The starting design is a 75-residue minibinder with three helices, set against an AlpA family transcriptional regulator from Rhodobacterales.

Target sequence: MKQIADERLLTRKEVEEAFGLSKRFLELAAVNGGGPIMIKIGRSVRYRASDIRSWIDDHAVKSTSQLPGLAR

Starting design: GLSREEQASELLRRYVDRNAEKIGEARASFLRENHALAVRSLAADHEGFDENAQSLREDIAAGEAEARRRGLPLP

Modelled complex:
Amino acid sequence: MKQIADERLLTRKEVEEAFGLSKRFLELAAVNGGGPIMIKIGRSVRYRASDIRSWIDDHAVKSTSQLPGLAR
Amino acid sequence: GLSREEQASELLRRYVDRNAEKIGEARASFLRENHALAVRSLAADHEGFDENAQSLREDIAAGEAEARRRGLPLP
Repeated sequence: MKQIADERLLTRKEVEEAFGLSKRFLELAAVNGGGPIMIKIGRSVRYRASDIRSWIDDHAVKSTSQLPGLAR
Repeated sequence: GLSREEQASELLRRYVDRNAEKIGEARASFLRENHALAVRSLAADHEGFDENAQSLREDIAAGEAEARRRGLPLP
């Protein structure tokens, strides 16, 4: 099974399917800030796979304290 | 007609060129540097392609209208 290339640009649906960050979380983060780096192309949004991985690395396993995008 | 990749390539280029001031220098530079990746992502989204393409056409037209209204040269 092929891994997602670092430079691939993903829709919110693709991010949810590949990385488990919900579409709702990504939409709220777009409004509130604090989510993965977004790439806006007109009205559509994309995420670079490496930016998603970097965001997860910065938030997911560094502590059991608050993780954005997960239930609190 | 043109393939989705050919259409997306032309639309993305014009979108960036006509709207660079609105979207900002950093975003415009990023999209130019990553043109092929963005085109592939737009083209691969078969379900959303027509809506996304139409949205880009609308933004291009808006950018052109704004440039004309302000008397700025079109890129």

All structures and binding outcomes here come from prediction, and none has been measured.

The binder's Y15 (helix 1), L31 and L42 (helix 2) and L56 (helix 3) gather around I41, on a target strand. Along helix 2, R27 rests against target K40, F30 against target I39 and R48, and L37 against target E7 and L9, while S41 hydrogen-bonds to the target's L9 backbone and R46. Binder D45, in a loop, forms a salt bridge with target R46, and S55 and E58 in helix 3 engage target R43.

## Step 1: D50E

D50E vs. the starting design: stronger predicted binding. Neither acid at this helix 3 position makes steady contact with the target, so the effect is probably indirect. Elsewhere, binder D45 now meets target T11, and binder S55 gains a hydrogen bond to the backbone of target R43. The variant becomes the working design.

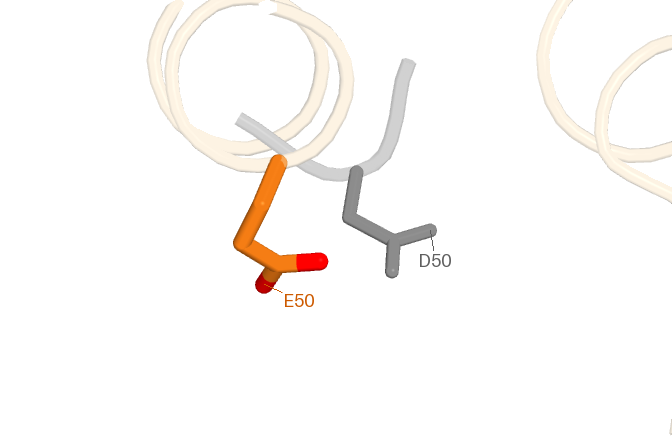
D50E, with the old side chain gray and the new one orange; target residues, blue in close-ups, are too distant to appear here. Here and below, any dashes link polar atoms that lie close in one sampled model; the text follows the consensus of the predictions, so the two can differ.

## Step 2: L12F

Due to L12F, the predicted interaction is undermined. In helix 1, leucine only grazes target I41, whereas phenylalanine packs against it. Binder L37 gains contacts with target R8 and L9, but binder L31 loses target I41, suggesting that the ring displaces an existing partner. L12 stays.

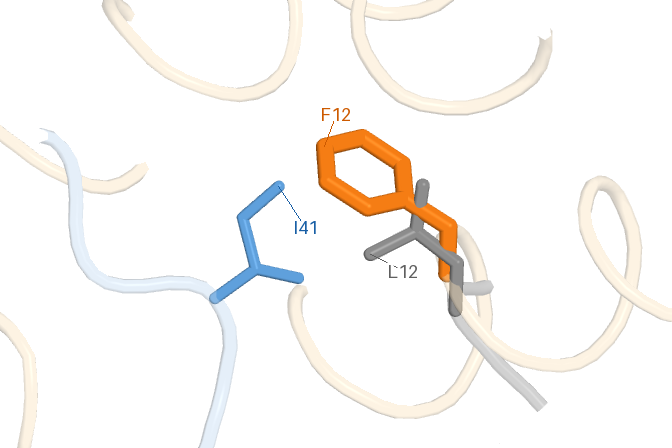
L12F beside target I41.

## Step 3: F30D

The F30D variant is assessed here, and its predicted binding is weaker than the working design's. The helix 2 phenylalanine covers target I39 and R48, while aspartate offers only a salt bridge to that arginine. The charge pair apparently cannot repay the lost nonpolar packing, and the swap is dropped.

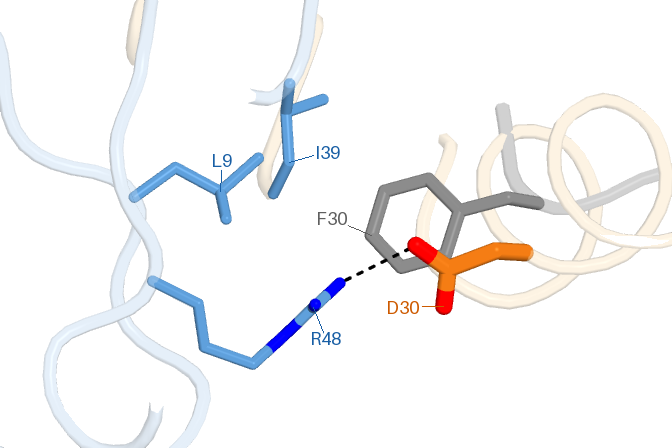
F30D with target L9, I39 and R48.

## Step 4: A38V

Predicted binding verdict for A38V: worsened. Alanine in helix 2 lightly touches target L9 and I41. Valine presses against target I41, and binder L31 again loses its contact there. As in step 2, extra bulk seems to crowd this cluster, so A38 stays.

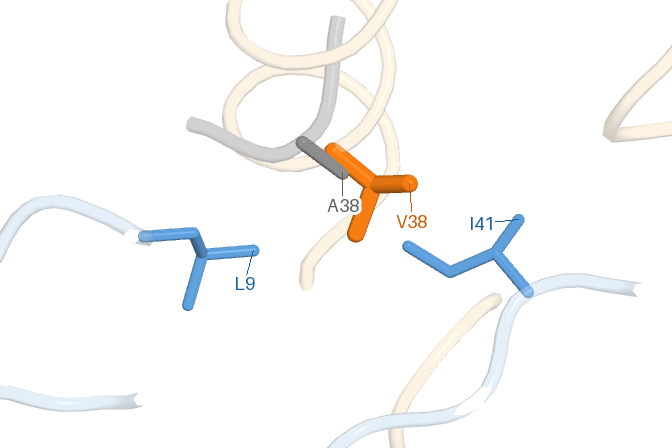
A38V with target L9 and I41.

## Step 5: L42I

The computed affinity of L42I, set against the working design, comes out about even. This helix 2 leucine skims target I41, S44 and R46, and the similarly nonpolar isoleucine still skims the first and last. Binder N52 gains a hydrogen bond to target S44, while binder S55 loses one to target R43. L42 is kept.

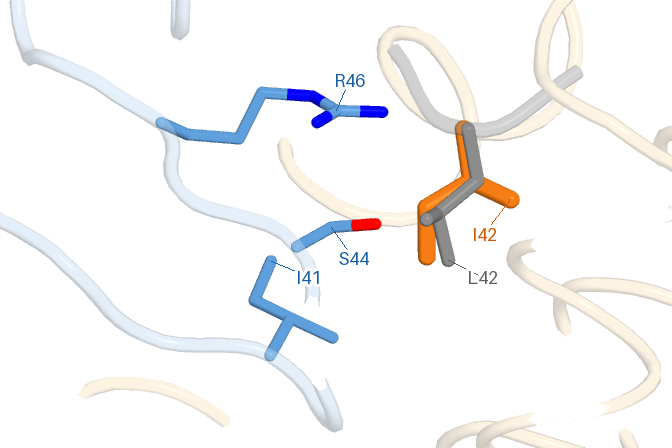
L42I with target I41, S44 and R46.

## Step 6: R4K, E47D and L56I

R4K, E47D and L56I vs. the working design: far weaker predicted binding. Position 4 in helix 1 has no steady target contact either way. In helix 3, the shorter D47 loses a faint touch on target K13, and I56 packs against target I41 as leucine does. The hydrogen-bond changes match those of the harmless step 5, so the contacts do not explain the drop. No single swap can be blamed, and none is kept.

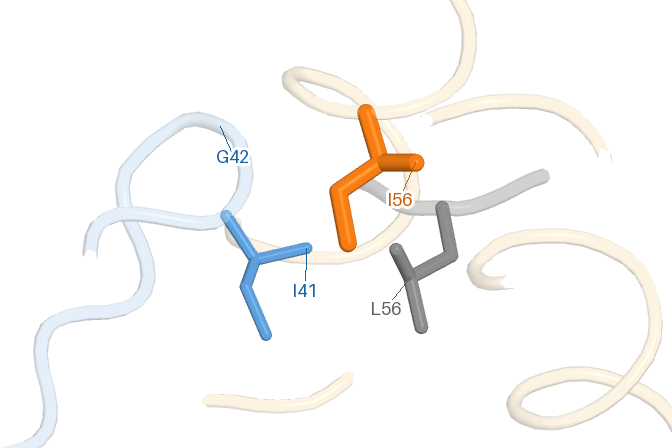
L56I with target I41 and G42.

## Step 7: R27Q

Due to R27Q, the modelled interaction is weakened. The helix 2 arginine lies along target K40, whereas glutamine hydrogen-bonds to the backbone of target M38. Packing by the long arginine chain may be worth more than that bond, even beside another positive charge. R27 stays.

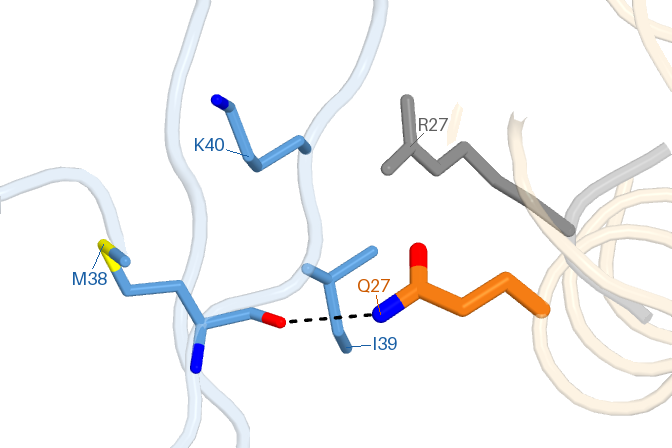
R27Q with target M38, I39 and K40.

## Step 8: L42D

For the L42D variant, predicted binding is far weaker than the working design's. Leucine sits lightly against target I41, S44 and R46, but the aspartate variant cannot be placed reliably, so its contacts are unknown. A charge at the edge of the nonpolar cluster is plausibly costly, despite the nearby arginine. The swap is discarded.

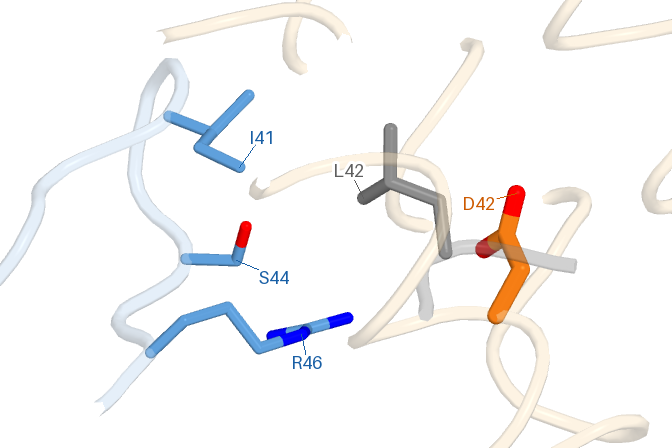
L42D laid onto the earlier design's pose, with target I41, S44 and R46.

## Step 9: D59N

Computed binding verdict for D59N: greatly worsened. Both side chains, in helix 3, only brush target G42. Among changes elsewhere, binder S41 loses its hydrogen bond and packing with target L9. The negative charge may help position the binder, though the local contacts do not show how. D59 stays.

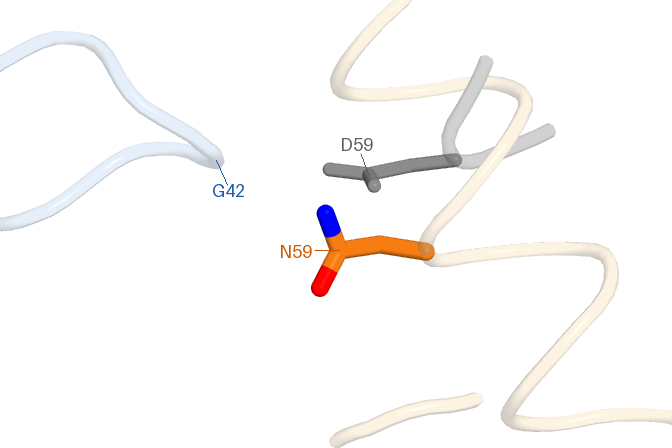
D59N beside target G42.

## Step 10: Y15H

The predicted affinity of Y15H comes out behind that of the working design. From helix 1, tyrosine packs against target I41 and G42 and hydrogen-bonds to the latter's backbone. Histidine retains only a slight touch on target G42, probably because it is too short to do either job. Y15 is kept.

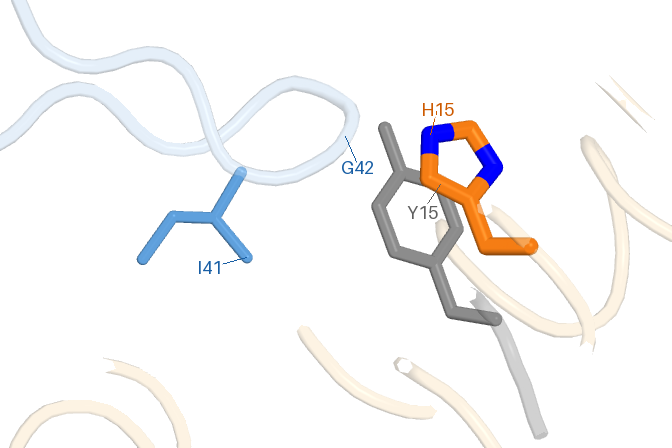
Y15H with target I41 and G42.

## Step 11: S41V

S41V vs. the working design: far weaker in the prediction. The helix 2 serine nestles against target L9 and hydrogen-bonds to its backbone and to target R46. Valine is bulkier and lacks a hydroxyl, which may be why no trustworthy bound arrangement emerges. S41 stays.

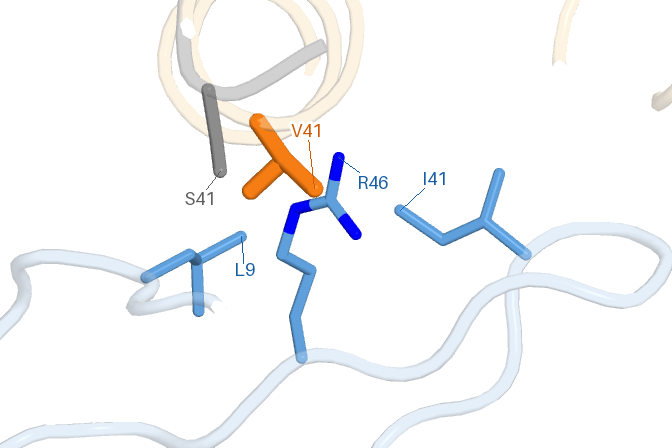
S41V laid onto the earlier design's pose, with target L9, I41 and R46.

## Step 12: A8M

With A8M, the predicted interaction is essentially undisturbed. Neither residue at this helix 1 position steadily contacts the target. Binder D45 loses target T11 and binder S55 loses a hydrogen bond to target R43, while binder N52 gains one to target S44, so these contacts seem exchangeable. The swap is not carried forward.

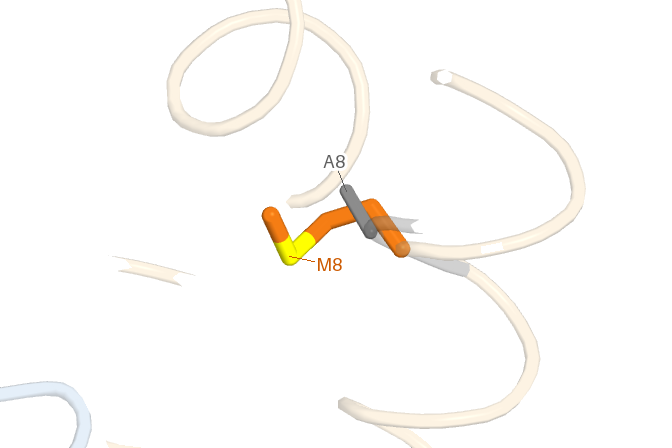
A8M, with no target residue near enough to draw.

## Step 13: L37P

Binding of the L37P variant is predicted to be stronger than that of the working design. Proline rests against target E7 just as leucine does, and binder D45 loses target T11, so the contacts do not account for the gain. Proline often bends a helix and might reshape helix 2 favorably. P37 joins E50 in the working design.

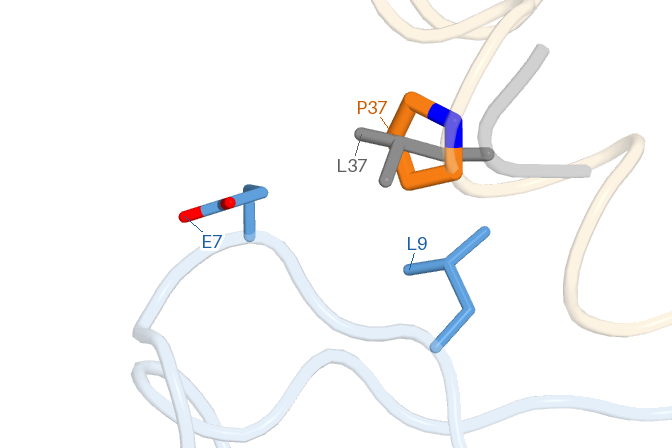
L37P with target E7 and L9.

## Step 14: L42E

Predicted binding verdict for L42E: sharply worsened. Leucine's light contacts with target I41, S44 and R46 give way to a complex too uncertain to interpret. With both acids faring badly and isoleucine tolerated, this helix 2 position appears to need a nonpolar side chain. L42 stays.

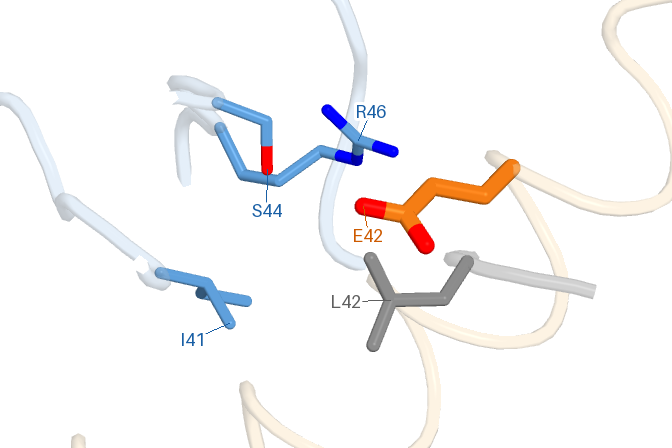
L42E laid onto the earlier design's pose, with target I41, S44 and R46.

## Step 15: Y15R, S41D and D45T

With Y15R, S41D and D45T together, expected affinity comes out far behind the working design. The original residues supply hydrogen bonds to the target backbone at G42 and L9, plus a hydrogen bond and a salt bridge to target R46. The variant has no dependable placement. Disturbing several anchors at once is a likely cause, but their shares cannot be separated. All three swaps are dropped.

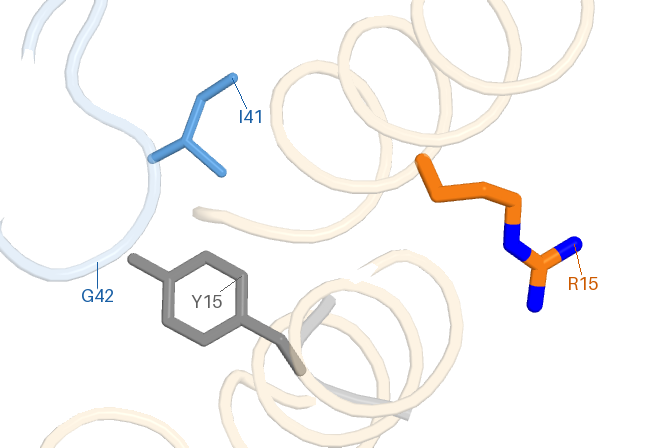
Y15R laid onto the earlier design's pose, with target I41 and G42.

## Step 16: L2P, A44G and G48N

L2P, A44G and G48N vs. the working design: stronger predicted binding. They sit in the opening loop, helix 2 and helix 3 respectively, with no steady target contact before or after. Binder R27 picks up packing against target K40, a contact also seen earlier. Changed backbone flexibility could contribute, but no swap can be credited alone. All three enter the working design.

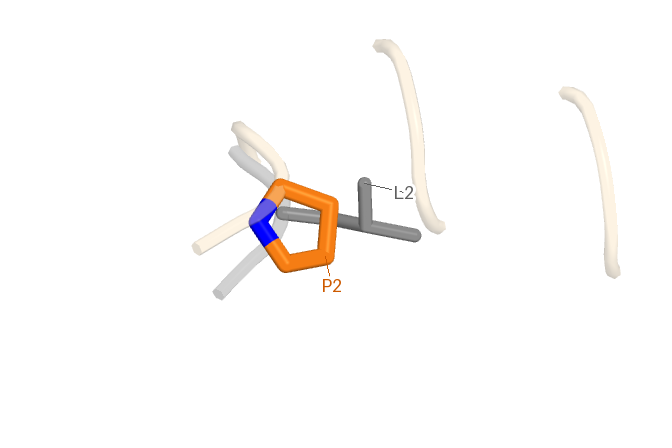
L2P, with no target residue near enough to draw.

## Step 17: A38S, S41N and N52T

Due to A38S, S41N and N52T, the predicted interaction is severely undermined. In helix 2, S38 still grazes target L9 but no longer target I41, and N41 keeps serine's contacts while adding a hydrogen bond to target E14. In helix 3, T52 packs against and hydrogen-bonds to target S44, replacing faint contacts with target S44 and R46.

Elsewhere, binder R27 shifts from target K40 to I39, target E7 trades binder P37 for F30 and N34, and binder S55 loses a hydrogen bond to target R43. The new bonds may come at the price of a poorer overall fit, though no swap is isolated. None is kept.

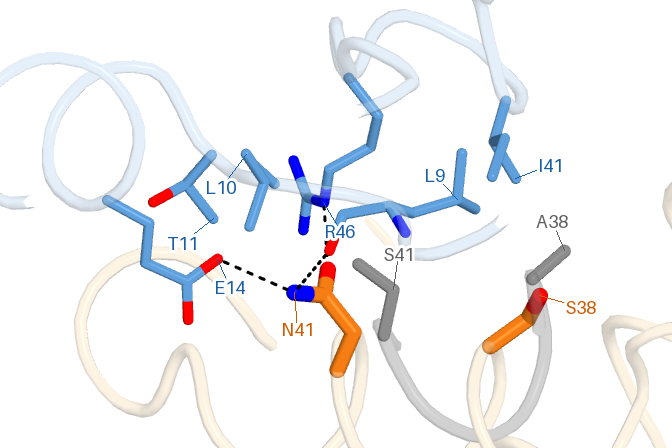
S41N and A38S with target L9, E14, I41 and R46 among the residues drawn.

## The final design

The best design is that of step 16, carrying L2P, L37P, A44G, G48N and D50E. It is predicted to bind far better than the start, with a confidently modelled interface.

Final sequence: GPSREEQASELLRRYVDRNAEKIGEARASFLRENHAPAVRSLAGDHENFEENAQSLREDIAAGEAEARRRGLPLP

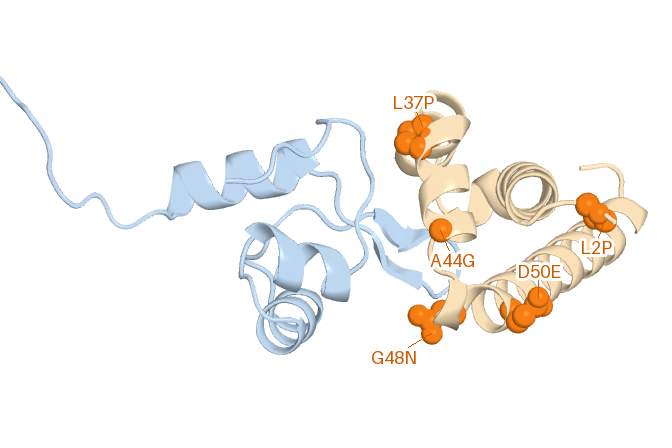
The final complex, with the target pale blue, the binder pale orange and side chains that differ from the start as orange spheres.

## What this target wants

The predictions favor a snug nonpolar cluster around target I41, built from binder Y15, L31, L42 and L56. Tyrosine at 15 also reaches the target's G42 backbone, and position 42 accepts leucine or isoleucine but neither acid. Added bulk at binder positions 12 and 38 is disfavored. Nearby, the packing of binder F30 on target L9, I39 and R48, and of binder R27 on target K40, fares better than the polar contacts tried in its place.

Around that cluster, the predictions favor a small hydrogen-bonding serine at binder position 41, facing target L9 and R46, and acids opposite the target's arginines. In the final design, binder D45 pairs with target R46, and binder E58 and D59 with target R43, which may explain the cost of D59N. Valine at 41 is best avoided too.

The predicted gains come from proline at binder position 37 and from positions without steady target contact. The favored approach is to preserve the central contacts and vary their surroundings, without assuming that an extra hydrogen bond or salt bridge will help.